The starting design is a 118-residue nanobody that sits against a mostly helical face of its target, a bacterial restriction endonuclease type IV Mrr domain-containing protein.

Target sequence: MGYSSFTLEKVKKQFNLYEENITLFDNINTQPVSAWLDNFLGIGIPLALSSGTEKAKSEFIIAPILFELNQRNIDHFMIYSGKNFDVDFEQGLNGECDFMLSKGKMTRTIESPIVALIEAKDHDIDKYLGQCVAQMVAAQLFNAQEGLTIDTIFGCVTTGETWQFLKLIEKNLLIDKNRYYINNIALLFGVLQKILDIYL

Starting nanobody: QVQLVETGGGLVQPGGSLKLSCAASGSIVRRLAMGWYRQAPGKQRELVATMFGFVSLISEDSVKGRFTISRDNAKNTVYLQMNSLKPEDTAVYYCNAAEPTPDGENYWGQGTQVTVSS

Residues are numbered sequentially along each chain, not by an antibody scheme. Structures and outcomes alike are computed rather than measured, with each change in binding inferred from how a structure prediction model rates the variant's interface.

In CDR2, the binder's Phe52, Phe54, Val55 and Leu57 cover a hydrophobic patch that includes target Trp36, Phe40, Ile43, Phe60 and Phe67. Binder Thr50 hydrogen-bonds to target Trp36, and framework Tyr37 to target Asn39. The CDR3 stretch from Pro100 to Pro102 reaches across target Trp36, Glu68, Gln71, Arg72 and Pro32, while Arg31 in CDR1 forms a salt bridge with target Asp75. Each variant is compared with the baseline, meaning the best design so far.

P102L is expected to enhance affinity and becomes the baseline. The leucine keeps the proline's contacts with target Pro32 and Arg72 and also reaches Val33. Elsewhere, binder Arg30 gains a hydrogen bond to the backbone of target Gln71, while binder Thr50 loses its bond to target Trp36. The benefit may therefore lie in how this particular interface settles as much as in the leucine itself.

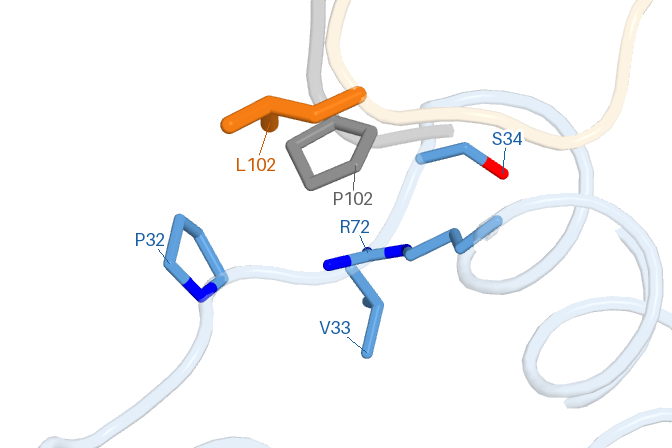
The P102L swap, with the old side chain in gray, the new one in orange, and target Pro32, Val33, Ser34 and Arg72 in blue. The close-ups each come from a single predicted structure, whose polar contacts are dashed; some don't hold up in repeat predictions, and the text doesn't count them.

The neighboring swap, T101L, is expected to reduce affinity sharply and is not kept. The threonine rests against target Gln71 and Arg72, whereas the leucine variant cannot be placed on the target with confidence. The swap removes a hydroxyl and adds bulk, but there are no reliable new contacts to show whether either matters.

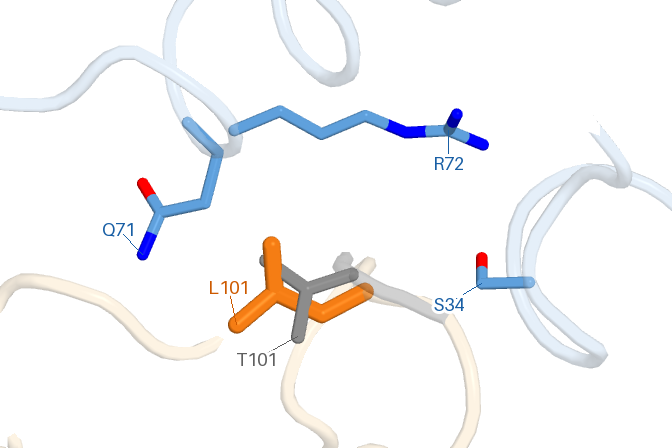
T101L beside target Ser34, Gln71 and Arg72.

For S56T in CDR2, the prediction is a large reduction in affinity, so the baseline stands. The serine only grazes target Phe60, and the threonine variant has no dependable binding mode. So slight a contact does not explain the cost of one added methyl group.

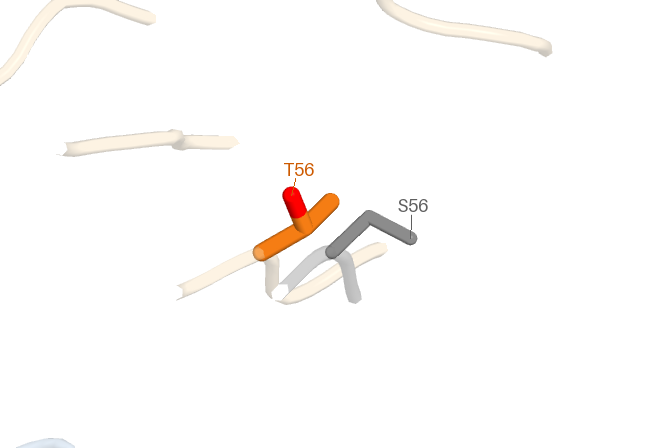
S56T, with no target residue near enough to be drawn.

F52R is expected to reduce affinity greatly and is set aside. Binder Phe52 lies among target Trp36, Phe40, Ala63, Pro64 and Phe67, and with arginine there the model finds no convincing arrangement of the complex. These nonpolar surroundings probably suit an aromatic ring far better than a charged group, which would have to shed water to enter them.

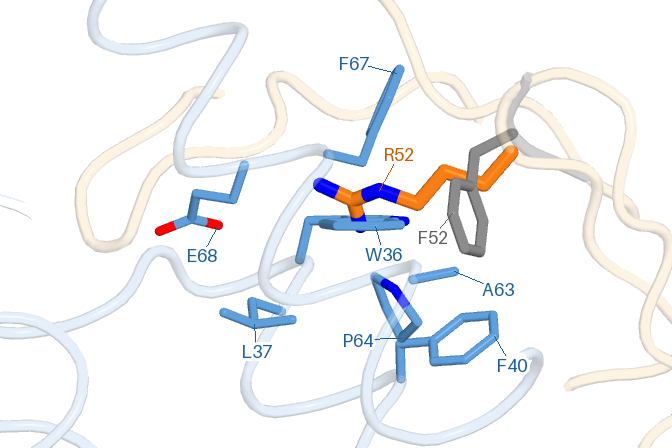
F52R laid onto the earlier design's pose, among target residues including Trp36, Phe40, Ala63, Pro64 and Phe67.

Combining two earlier swaps as S56T/T101L strongly reduces predicted affinity, and the baseline is unchanged. The original serine skims target Phe60 and the original threonine meets target Gln71 and Arg72, but the double variant's placement is uncertain. Neither swap rescues the other in this background.

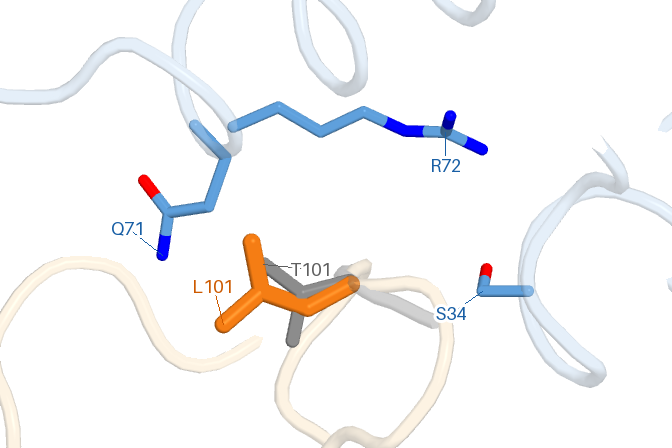
The T101L swap of the double variant, with target Ser34, Gln71 and Arg72.

In CDR3, P100L is expected to enhance affinity and is carried forward alongside P102L. The leucine touches the same target residues as the proline: Trp36, Phe67, Glu68 and Gln71. Among other shifts, binder Thr50 recovers its hydrogen bond to target Trp36 and binder Phe54 returns to target Phe67, while the bond made by binder Arg30 disappears. Leucine may fill this partly aromatic site more snugly, or removing the proline ring may let the loop sit more comfortably.

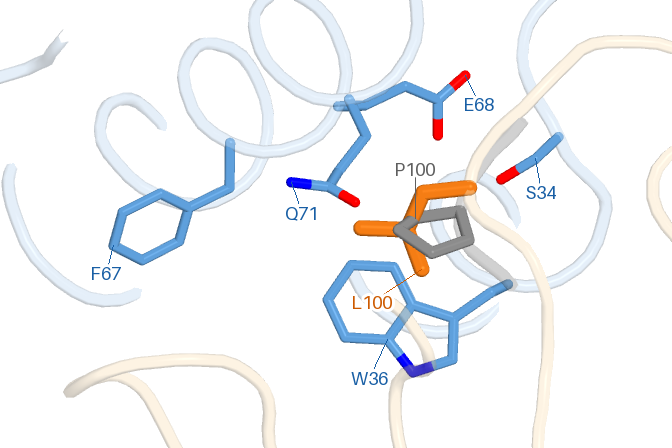
P100L with target Ser34, Trp36, Phe67, Glu68 and Gln71.

A steep reduction in affinity is expected from L57D, which is discarded. Binder Leu57 nestles against target Phe40, Ile43 and Phe60, and no trustworthy complex emerges with aspartate in its place. The likely reason is that a short, charged side chain gives up this hydrophobic packing and finds no polar partner among those three side chains.

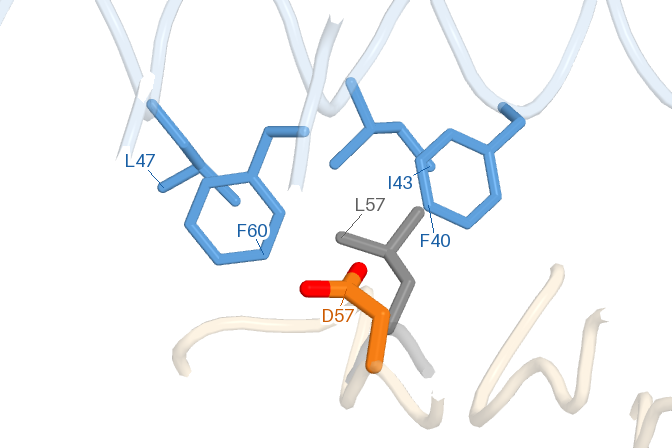
L57D superimposed on the earlier design's pose, with target Phe40, Ile43, Leu47 and Phe60.

The reversion L102P is expected to enhance affinity, leaving a baseline that differs from the start only by P100L. Before this swap, binder Leu102 touches only target Pro32. Proline holds that contact and regains target Arg72. The preference at binder position 102 thus appears to depend on the rest of the loop: leucine is favored when position 100 is proline, and proline when it is leucine.

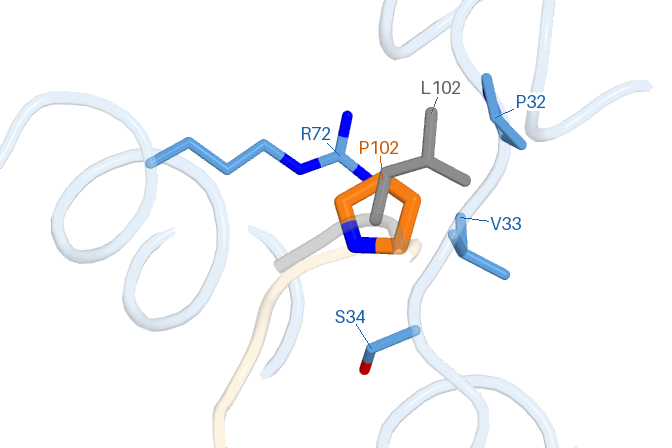
L102P next to target Pro32, Val33, Ser34 and Arg72.

T50M leaves expected affinity about the same, and threonine is retained. Binder Thr50 hydrogen-bonds to target Trp36 and touches Phe40, whereas methionine lies against target Trp36, Asn39 and Phe40 without that bond. Binder Leu57 also loses its contact with target Phe60. The broader packing may roughly offset these losses.

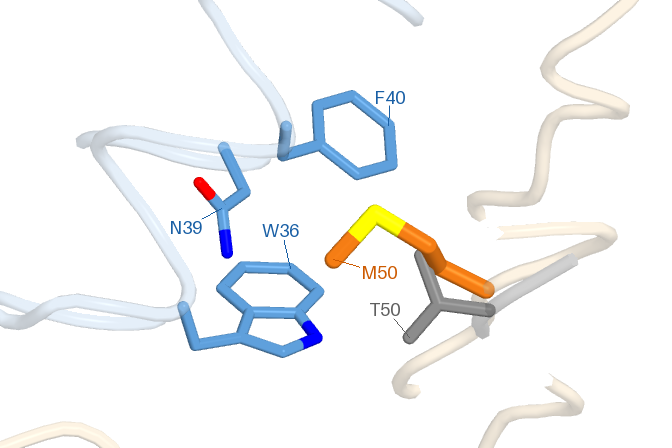
T50M with target Trp36, Asn39 and Phe40.

With L100V, affinity is expected to be much reduced, so leucine stays. In the baseline, binder Leu100 contacts target Trp36, Glu68 and Gln71, and valine keeps the first two but falls short of Gln71. Being shorter and branched closer to the backbone, valine probably spans the site less well, even though it is also hydrophobic.

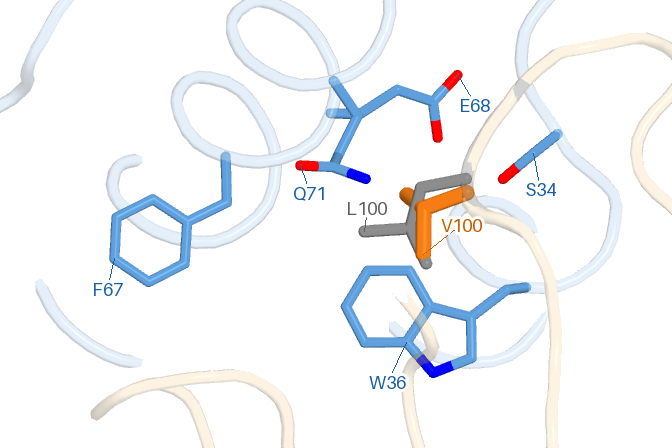
L100V near target Ser34, Trp36, Phe67, Glu68 and Gln71.

At the same position, L100Y is expected to reduce affinity substantially and is not adopted. Tyrosine retains the leucine's contacts and adds target Phe67, but the CDR2 contacts rearrange. Binder Phe54 loses target Ala63 and Phe67, while binder Phe52 trades target Gln71 for Phe40, Ala63 and Pro64. The large ring may disturb its neighbors' packing, so a residue that touches more of the target need not improve the whole interface.

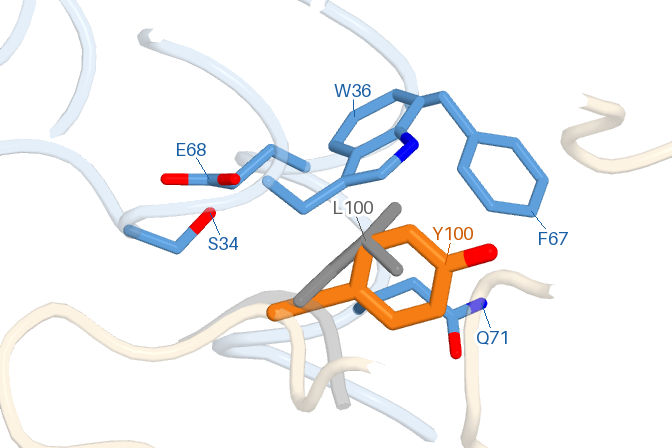
L100Y near target Ser34, Trp36, Phe67, Glu68 and Gln71.

T50F brings a large reduction in expected affinity and is dropped. It removes the hydroxyl that bonds to target Trp36, next to Phe40, and the variant has no reliable modelled position. Since methionine gives up the same bond at little predicted cost, the more plausible problem is the bulk and rigidity of the ring.

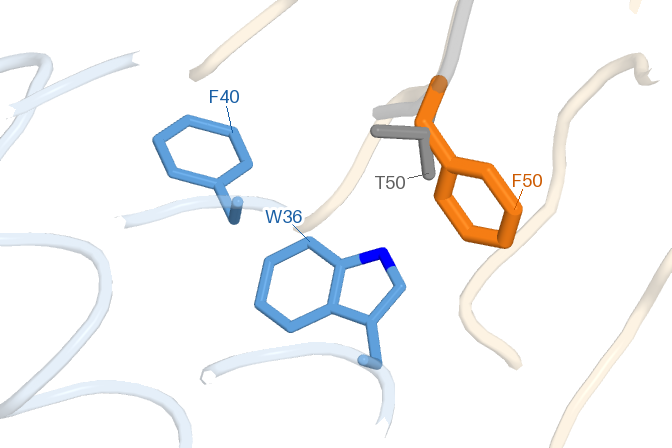
T50F laid onto the earlier design's pose, beside target Trp36 and Phe40.

The double swap F54Y/T101L is expected to enhance affinity, and both changes join P100L in the baseline. Binder Tyr54 preserves the phenylalanine's packing against target Ala63, Phe67 and Ser81 and adds a hydrogen bond to Ser81. Binder Leu101 touches target Arg72, as the threonine does before the swap. The new bond is a plausible contributor, but F54Y is not tested alone, so neither swap can take the credit. The contrast with T101L's earlier predicted cost suggests that its effect depends on context, which now differs at binder positions 54, 100 and 102.

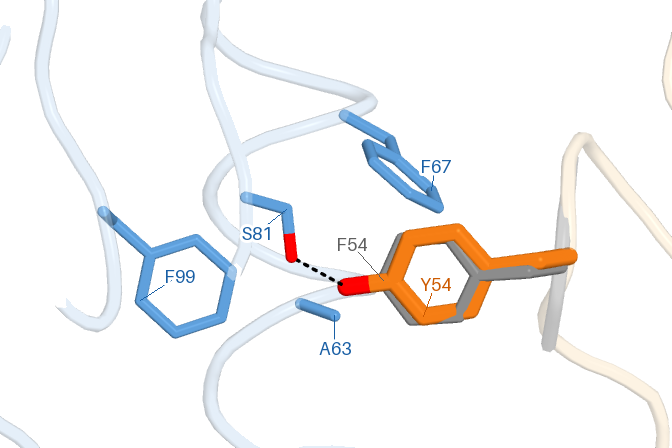
The F54Y swap of the double variant, with target Ala63, Phe67, Ser81 and Phe99.

R30N/S56T is expected to leave affinity essentially unchanged and is not carried forward. Neither arginine nor asparagine at binder position 30 holds a steady contact, and both serine and threonine at position 56 merely brush target Phe40 and Phe60. Elsewhere, binder Tyr37 gains a hydrogen bond to target Asn39, and binder Val55 loses target Glu59. The contacts do not explain why S56T is tolerated here but not earlier.

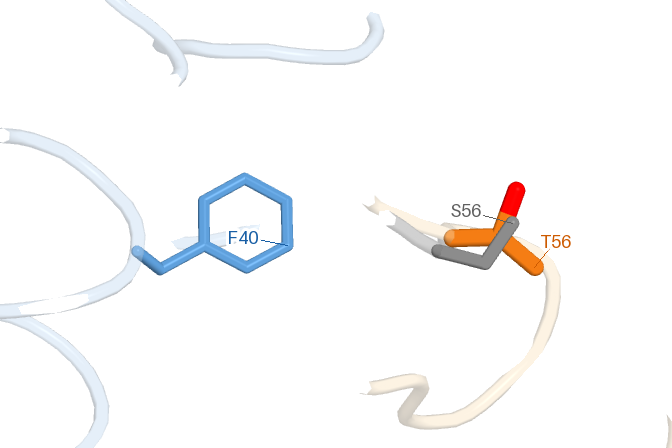
The S56T swap of the double variant, with target Phe40.

On its own, R30N has little effect on predicted affinity, and the baseline keeps arginine. Neither side chain engages the target consistently, which fits a CDR1 position that contributes little in this background.

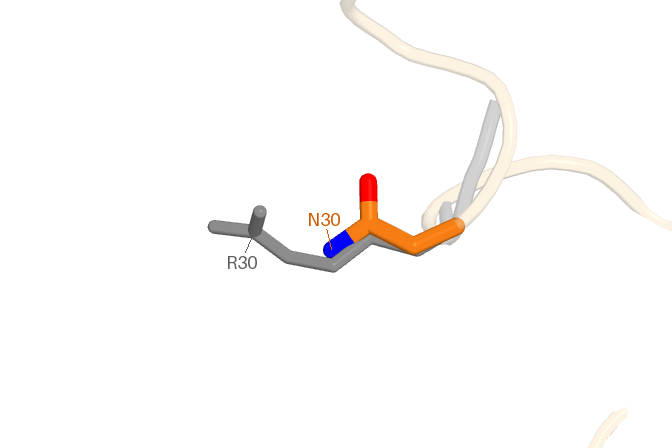
R30N, with no target residue close enough to appear.

The best design overall is F54Y/P100L/T101L. Its modelled interface is confident, and the three swaps together are expected to enhance affinity greatly over the starting nanobody.

Final nanobody: QVQLVETGGGLVQPGGSLKLSCAASGSIVRRLAMGWYRQAPGKQRELVATMFGYVSLISEDSVKGRFTISRDNAKNTVYLQMNSLKPEDTAVYYCNAAELLPDGENYWGQGTQVTVSS

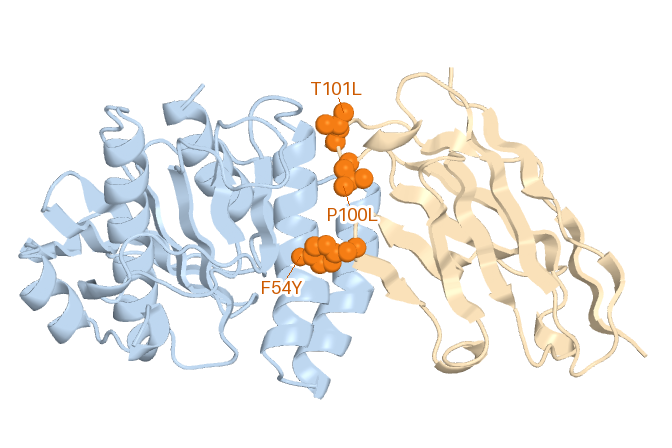
The whole final complex, with the target in pale blue, the binder in pale orange and the side chains that differ from the start as orange spheres.

Against this target, the predictions favor nonpolar cover for the patch around its Trp36, Phe40, Ile43, Phe60 and Phe67. The binder supplies this through aromatic Phe52 and aliphatic Leu57, and the charged replacement tried at each is strongly disfavored. Binder Val55 shares that patch and binder Arg31 pairs with target Asp75, although neither is varied. Size appears to matter near target Trp36: binder position 100 favors leucine over proline, valine and tyrosine, while position 50 accepts threonine or flexible methionine but not phenylalanine.

Around this core, the predictions favor a binder Tyr54 that can both pack and hydrogen-bond at target Ser81, in combination with binder Leu101 against target Arg72. Proline is preferred at binder position 102 once Leu100 is present. Swaps at binder positions 56, 101 and 102 fare differently in different backgrounds, so their predicted effects should not be assumed to carry from one design to another.